Student: The target is an Imm1 family immunity protein from Mesorhizobium.

Target sequence: MSHPNFIVRAVIDDWHGNLLSDEEVLVPSIEVISDLVGLLNADDRTIVSLFGRNGSSLTIGGGGDRYIVFVSTPDENLWNLTSERSETEKNIVLKIGGQEGDFSTRQIIDRTLAMYAIRSFFTDGTLQPADRWEKQT

Starting antibody Fv, numbered sequentially along each chain: VH: QVQLVQSGAEVKKPGASVKVSCKASGYYFEDSSMHWVRQAPGQRLEWMGDIDDFLDKTGYNQKFKGRVTITRDTSASTAYMELSSLRSEDTAVYYCARGWFYVLASWGQGTLVTVSS VL: DIVMTQSPLSLPVTPGEPASISCRSRQSLLDIQGNSRLAWYLQKPGQSPQLLIYKASNRFSGVPDRFSGSGSGTDFTLKISRVEAEDVGVYYCFQYLEGPLTFGGGTKLEIK

Computed backbone of the complex, before any changes:
């Protein structure tokens, strides 16, 4: 059995109109984290937060094939996952945390990259791929 | 919409092996576990084992240890269950089922395996 | 192995009447969050099992509200408030707390 879990809990939002009802999973497996991400629909399920033992957290928001991903580290820095450098900027509207946000195409992450980053964070809190994470100032 | 489509019925002699396939669609196959459950005629459902999405880790019911092998081919969205050294009591319908928050939420149509001499 | 025991084994019901099926586990099914990892399945004649209830009381998507689950830990009940002809089949409880995952012996619901 068990490998010690770096992720101690996960939370997903559940909106009923303007009322928020969070749902929490303690010590989730990577399979359950993937199931939570699968519930994201950019409407009434818009954000999943994963909390690490060291006090860092990873947040994924959005739905379908369009996500934003960021990490808060214990030193209070924010790191954003980027898809690629875009020369032609088109902003994308996504509902995140129950509110519409306006995001550049560089911030929009497909499911494959999002899950890769999540699996790395799940293992030990590392930010992979390292060259795609940008510190927010 | 989640769909699990299994390979067709098989007739086998004792001592042979059988490999049942389960092709999945409608979800991210690589991110979910797949379970195998069988049901002998007139008997309860019996869990055989699973393969999870992380490192292809398998778990087996000890009743079948050494005879069952569960694998998957992610590029084909297909899981497989192979049961070796077949006996007449292995005659059953074999189901695949998708894990969803640890429960078996979606099931294949079943594959009848008949073992007779 | 966690042994699951169902009663009754057979349950003839007049259409429109309620039905109640009991399931007991030999060990607690509570997970670390206090949720009971107990599911109910219906297997209609000639069909695969279909999920009705998970976490002891949560209805799966598309399951009519006449189906309800209750209980916690070791004692669980599935209730059908008004049985319909389409409810005929074998009902199984199922524990998914720890491997090997195990099913109850089944309860055959039939119209009398």
């Amino acid at each position: 059995m068990s490998h010690p879990n770096f992720i101690v809990r996960a939370v997903i939002d559940d909106w009923h109109g303007n009322l928020l009802s969070d749902e929490e999973v303690l010590v989730p497996s990577i399979e359950v984290i993937s199931d939570l991400v699968g519930l994201l629909n950019a409407d009434d399920r818009t954000i999943v937060s994963l909390f690490g033992r060291n006090g860092s957290s990873l947040t994924i928001g959005g739905g379908g094939d369009r996500y934003i991903v960021f990490v808060s580290t214990p030193d209070e820095n924010l790191w954003n996952l980027t898809s690629e450098r875009s020369e032609t900027e088109k902003n994308i509207v996504l509902k995140i945390g129950g509110q519409e946000g306006d995001f550049s195409t560089r911030q929009i992450i497909d499911r494959t990259l999002a899950m890769y980053a999540i699996r790395s964070f799940f293992t030990d809190g590392t930010l992979q791929p390292a060259d795609r994470w940008e510190k927010q100032t | 919409q989640v769909q699990l489509v299994q390979s067709g019925a098989e007739v086998k002699k004792p001592g042979a092996s059988v490999k049942v396939s389960c092709k999945a669609s409608g979800y991210y196959f690589e991110d979910s576990s797949m379970h195998w459950v069988r049901q002998a005629p007139g008997q309860r459902l019996e869990w055989m084992g699973d393969i999870d999405d992380f490192l292809d880790k398998t778990g087996y019911n000890q009743k079948f240890k050494g005879r069952v092998t569960i694998t998957r081919d992610t590029s084909a969205s297909t899981a497989y269950m192979e049961l070796s050294s077949l006996r007449s009591e292995d005659t059953a319908v074999y189901y695949c089922a998708r894990g969803w928050f640890y429960v078996l939420a979606s099931w294949g149509q079943g594959t009848l395996v008949t073992v007779s001499s | 192995d966690i042994v699951m025991t169902q009663s009754p084994l057979s349950l003839p019901v007049t259409p429109g009447e309620p039905a109640s099926i009991s399931c007991r586990s030999r060990q607690s099914l509570l997970d670390i969050q206090g949720n009971s990892r107990l599911a109910w399945y219906l297997q209609k004649p000639g069909q695969s099992p279909q999920l009705l209830i998970y976490k002891a009381s949560n209805r799966f998507s598309g399951v009519p509200d006449r189906f309800s689950g209750s209980g916690s830990g070791t004692d669980f009940t599935l209730k059908i408030s008004r049985v319909e002809a389409e409810d005929v089949g074998v009902y199984y409880c199922f524990q998914y707390l720890e491997g090997p995952l195990t099913f109850g012996g089944g309860t055959k619901l039939e119209i009398k």

Tutor: Every structure and binding outcome here is computed, and none is measured.

Student: The first step is heavy D31F+F54W+R98H. Heavy D31 touches target S34 and forms salt bridges with R111 and R119, heavy F54 rests on target I30 and R119, and heavy R98 grazes target D35. Does this improve or worsen binding?

Tutor: It greatly worsens predicted binding, and no reliable complex emerges. Losing the salt bridges is a plausible cause, though the three changes cannot be separated.

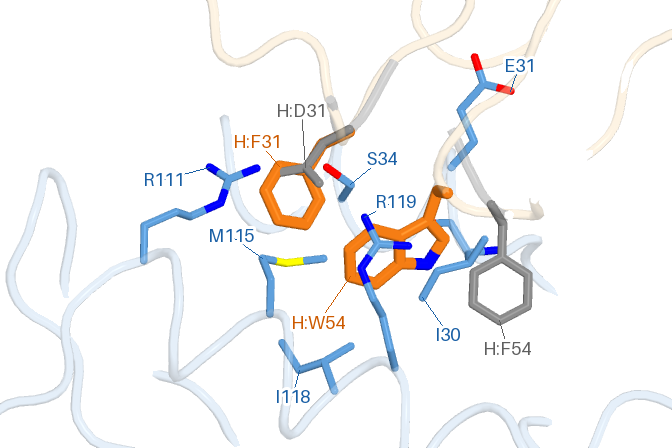
Heavy D31F+F54W overlaid on the earlier pose near target I30, R111 and R119, with old side chains gray, new ones orange and target residues blue. Each close-up shows one of several predicted models, with close polar atoms joined by dashes; the description keeps to bonds found in a majority of the models.

Student: Heavy Y28 lies against target R111, heavy S33 hydrogen-bonds to target E31, and heavy G99 has no lasting contact. Would heavy Y28N+S33F+G99A improve our design?

Tutor: No, it is a large predicted setback, with the antibody's placement uncertain. Phenylalanine lacks serine's hydroxyl and may crowd target E31, but the other changes could contribute.

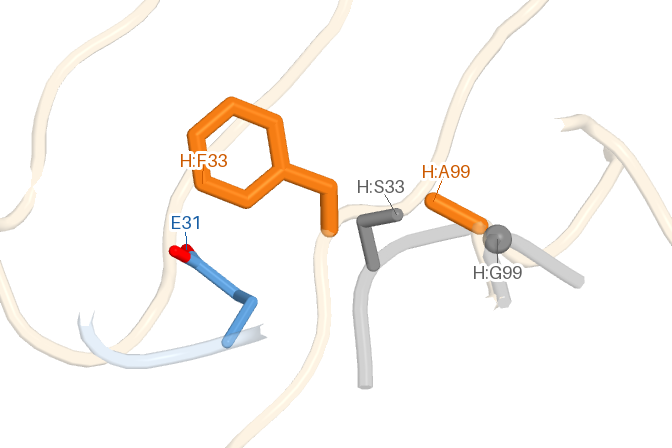
Heavy S33F+G99A beside target E31.

Student: Heavy D53 touches target E31 and pairs with R119, while heavy K57 has no regular partner. Does heavy D53I+K57E gain affinity?

Tutor: Yes, predicted affinity improves, and this becomes the reference, the design we build on. Neither new residue holds a contact, while heavy D31 gains packing against target M115 and loses its bridge to R111. Removing an acid beside target E31 may ease repulsion, although neither change is tested alone.

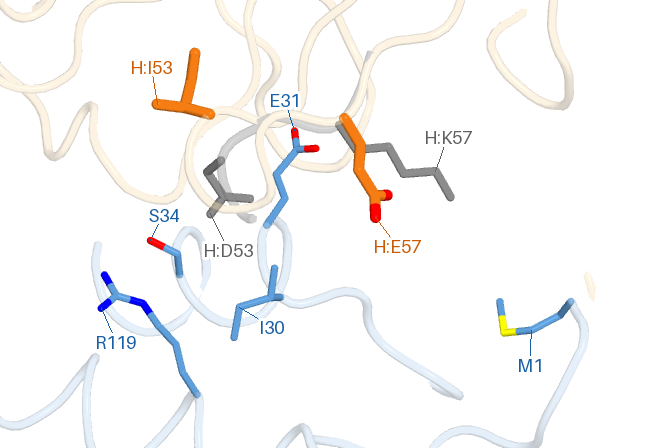
Heavy D53I+K57E with target I30, E31 and R119.

Student: Heavy Y28 still meets target R111, heavy G99 brushes target E31 and D35, and light L101 has no steady partner. How does heavy Y28P+G99S with light L101Y compare with the reference?

Tutor: It matches closely in predicted affinity, so the reference stays. Proline keeps the contact with target R111 and serine hydrogen-bonds to E31, but heavy Y102 loses a bond to target S29. Gain and loss may cancel.

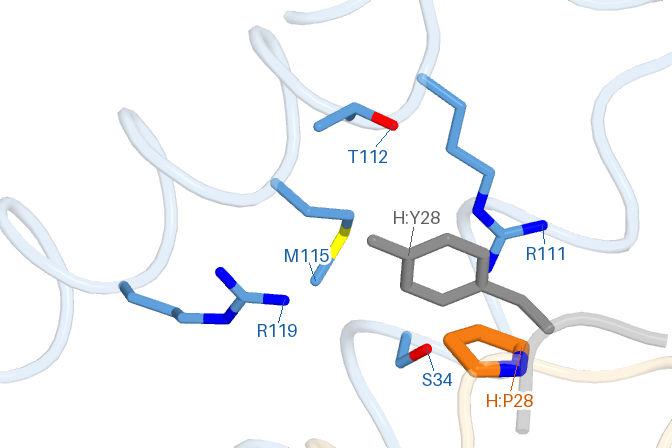
Heavy Y28P near target R111 and M115.

Student: Heavy D31 sits against target M115 and forms a salt bridge with R119. Is heavy D31N likely to be harmful?

Tutor: Yes, it is predicted to be very harmful, leaving no dependable binding mode. Asparagine is similar in size but neutral, which suggests that the negative charge facing target R119 matters.

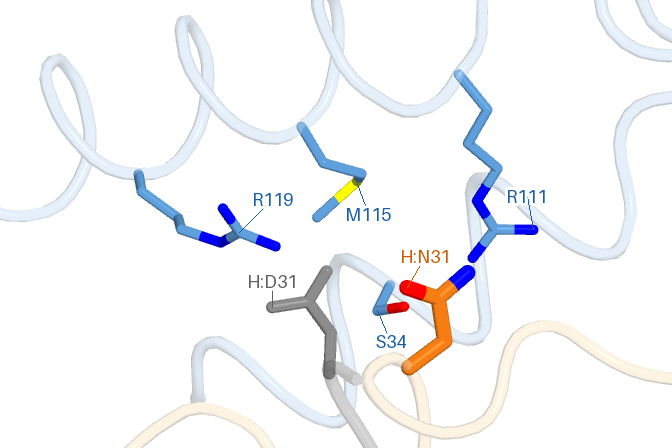
Heavy D31N overlaid on the earlier pose near target M115 and R119.

Student: Heavy G99 only skims target E31 and D35. Does heavy G99H help or hurt binding?

Tutor: It hurts predicted binding badly, and the complex is unresolved. Since serine is tolerated here, there is probably room for a small side chain but not a ring.

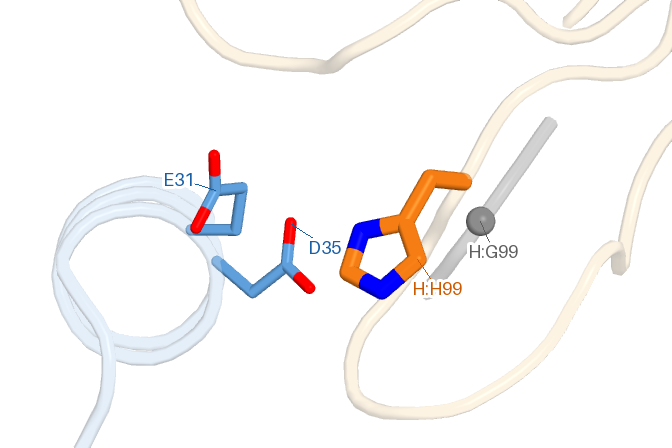
Heavy G99H beside target E31 and D35.

Student: Heavy Y28 leans on target R111, and heavy Y102 hydrogen-bonds to target S29 while packing against it and V32. Would heavy Y28R+Y102Q improve on the reference?

Tutor: No, the prediction is a major setback, without a trustworthy pose. Arginine may repel target R111, and glutamine gives up the ring covering V32. Either could be responsible.

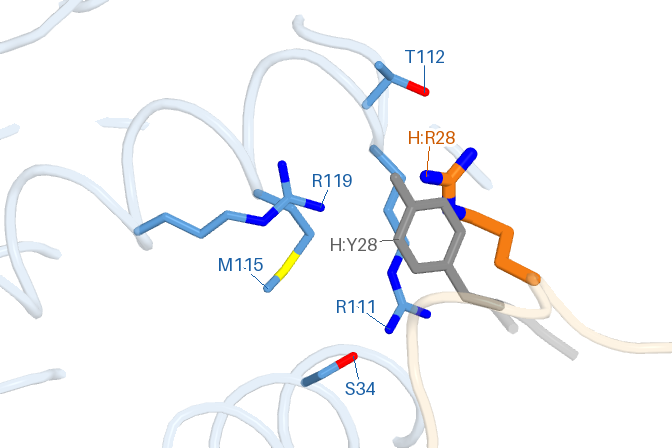
Heavy Y28R overlaid on the earlier pose near target R111 and R119.

Student: Heavy Y28W+R98N replaces that same neighbour of target R111, along with an arginine that now forms a salt bridge with target D35. Does affinity rise?

Tutor: No, predicted affinity drops sharply, and the antibody has no clear placement. Losing the charge pair is a reasonable explanation, though tryptophan's bulk may also count.

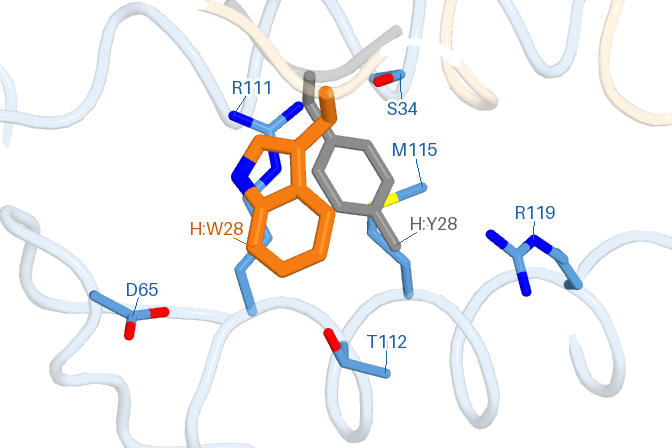
Heavy Y28W overlaid on the earlier pose near target R111 and M115.

Student: Heavy D52 makes only glancing contact with target I30. How does heavy D52I compare with the reference?

Tutor: It falls far short in the prediction, with no convincing complex. So faint a contact does not explain this; perhaps the aspartate helps shape its own loop, CDR-H2.

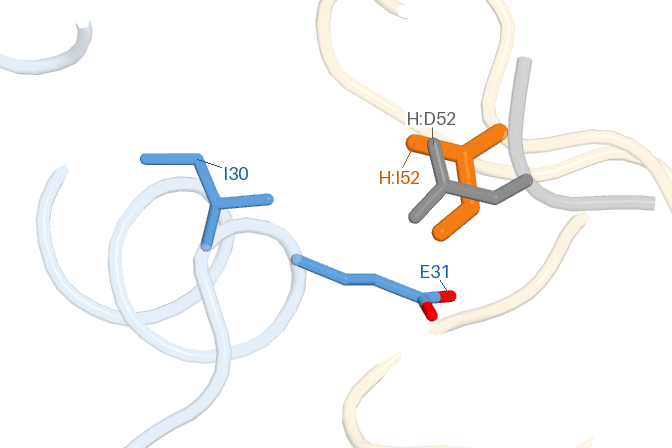
Heavy D52I beside target I30 and E31.

Student: Heavy F101 nestles among target V32, D35, L36 and L39, its backbone bonding to D35. Heavy F54 touches target R119, and light I32 touches target V27. Is heavy F54Y+F101L with light I32S likely to do harm?

Tutor: Yes, severe harm is predicted, and the pose becomes uncertain. Leucine may fill that largely hydrophobic helical patch less well, and serine offers target V27 little nonpolar surface, but no change is isolated.

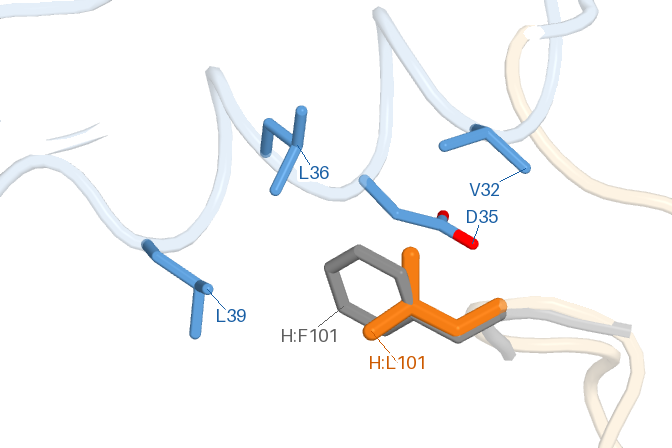
Heavy F101L with target V32, D35, L36 and L39.

Student: Heavy W100 rests on target D35. Light Q33 lies along target V25 and L26 and hydrogen-bonds to the backbone of E24 and L26. Does heavy W100F with light Q33N improve or worsen binding?

Tutor: It worsens modelled binding greatly. Phenylalanine still meets target D35, and asparagine keeps the V25 and L26 contacts but loses the E24 bond, perhaps being too short. Heavy R98 also loses its bridge to target D35, although heavy D31 gains bonds to target S34 and R111. Either change could drive the decline.

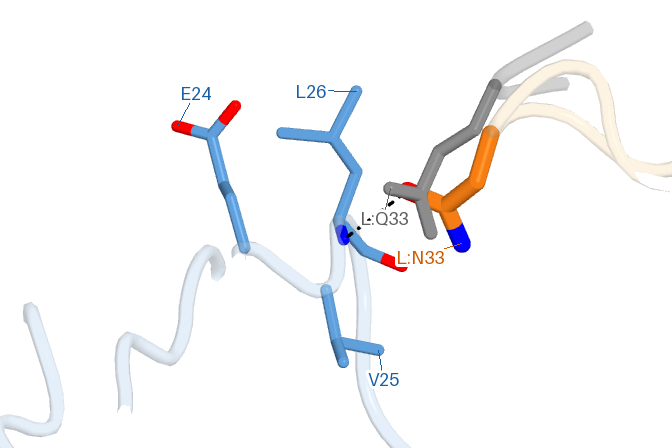
Light Q33N alongside target E24, V25 and L26.

Student: Heavy L55 has no persistent target contact. Would swapping the reference for heavy L55R be an advance?

Tutor: Yes, it is a predicted improvement and becomes the reference. The arginine just reaches target H3 and F122, too lightly to explain the gain. A positive charge might suit this acidic antibody loop better than leucine does.

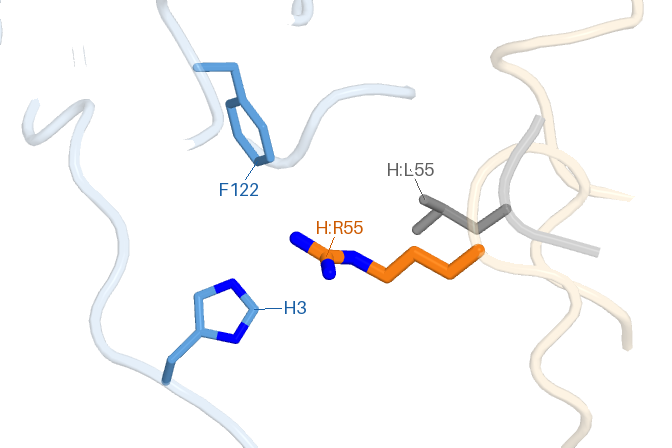
Heavy L55R near target H3 and F122.

Student: Heavy Y28 now packs against target R111 and M115 and hydrogen-bonds to R119. Heavy S33 bonds to target E31, and light N58 has no stable contact. Does heavy Y28S+S33T with light N58K gain affinity?

Tutor: Yes, computed affinity improves, and all three changes carry forward. Serine only grazes target S34 and R119, threonine keeps the E31 bond, and lysine finds no steady partner. The backbones of heavy D31 and W100 gain bonds to target E31, and heavy F54 picks up target F122. The loops may be seating better, though no single change can take credit.

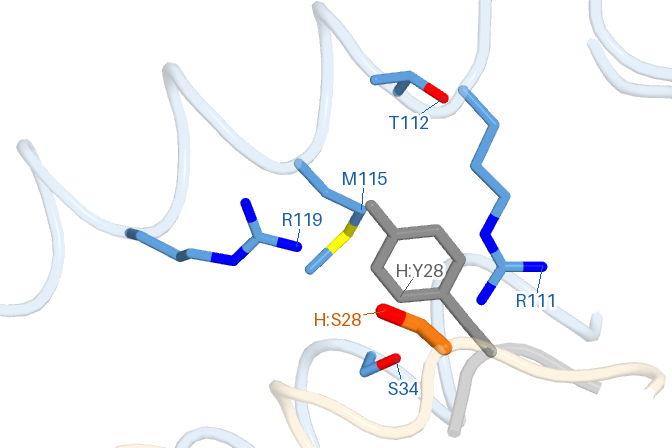
Heavy Y28S with target S34, R111, M115 and R119.

Student: With light K58 holding no target contact, how does light K58H compare with the reference?

Tutor: Its predicted affinity is about the same, so lysine stays. Histidine does not engage the target either, which probably explains the indifference.

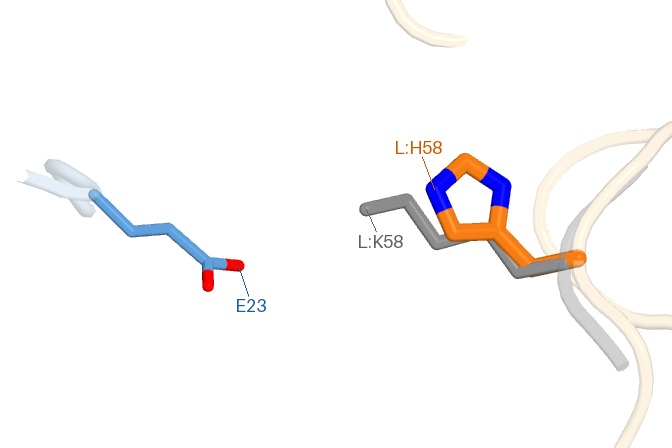
Light K58H with target E23.

Student: Heavy F54 covers target I30, R119 and F122, while heavy F101 sits among target V32, D35, L36 and L39. Is heavy F54W+F101W likely to harm binding?

Tutor: Yes, the expected harm is large. Heavy W54 keeps the same partners. Heavy W101 retains backbone bonds to target E31 and D35, but trades packing on V32 and D35 for E23 and V25. That hints at a ring too large for its site, without clearing the other change.

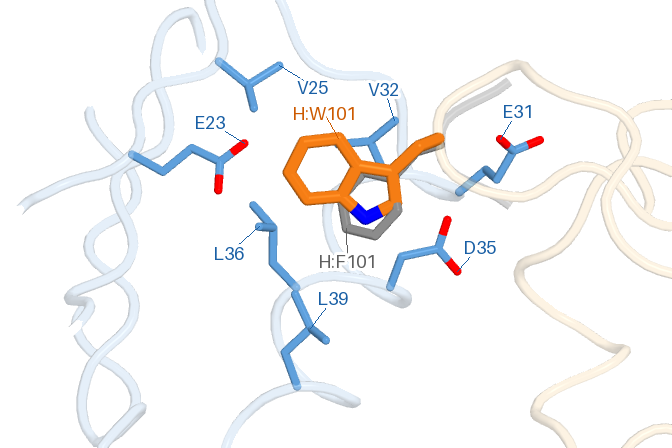
Heavy F101W with target E23, V25, V32, D35, L36 and L39.

Student: Heavy M34 makes no sustained contact with the target. Does heavy M34T improve or worsen binding?

Tutor: Neither; it looks neutral in the prediction and is not kept. Threonine also stays off the target, which may be why, although heavy D31 gains contact with target S34.

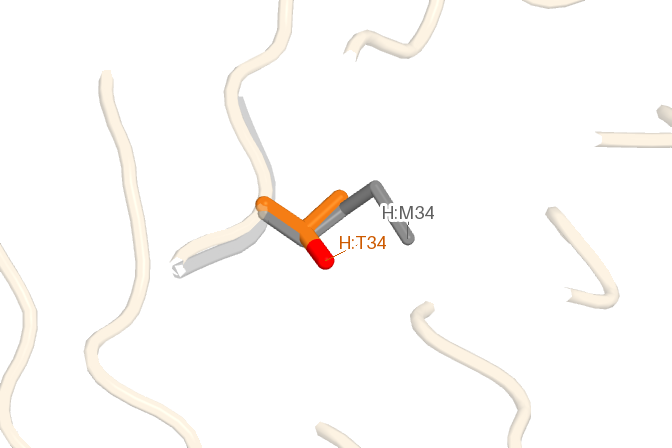
Heavy M34T, with no target residue close enough to draw.

Student: Which design comes out best overall?

Tutor: The one carrying heavy Y28S+S33T+D53I+L55R+K57E and light N58K. It is predicted to bind far better than the start, with a confidently modelled interface.

Its sequence: VH: QVQLVQSGAEVKKPGASVKVSCKASGYSFEDSTMHWVRQAPGQRLEWMGDIDIFRDETGYNQKFKGRVTITRDTSASTAYMELSSLRSEDTAVYYCARGWFYVLASWGQGTLVTVSS VL: DIVMTQSPLSLPVTPGEPASISCRSRQSLLDIQGNSRLAWYLQKPGQSPQLLIYKASKRFSGVPDRFSGSGSGTDFTLKISRVEAEDVGVYYCFQYLEGPLTFGGGTKLEIK

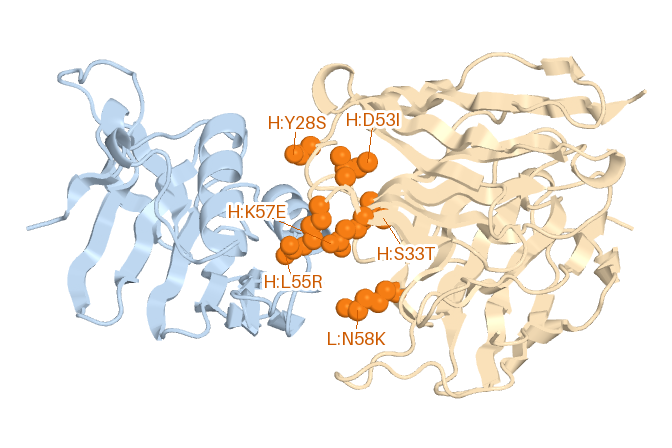
The final complex, with the target pale blue, the binder pale orange and side chains that differ from the start as orange spheres.

Student: What does this target want from a binder?

Tutor: The predictions favor a grip on the target helix running from I30 to L39. Heavy T33 offers a small hydroxyl side chain to target E31, supported by backbone bonds from CDR-H1 and CDR-H3. Heavy R98 supplies a positive charge for target D35, and heavy W100, F101 and Y102 lay aromatic rings along the helix, the tyrosine also bonding to target S29.

On the neighbouring helix, they favor acids at heavy E30 and especially D31 facing target R119, with heavy F54 packed nearby. At the target's E24 to L26 strand, they favor the long amide of light Q33. Much of this rests on contacts and combined changes, so individual preferences are tentative.

They argue most directly against neutralizing heavy D31, putting a bulky residue at heavy G99, or replacing heavy D52 with isoleucine. Resizing the interface aromatics also looks risky, while heavy 34 and light 58 appear to leave room for variation.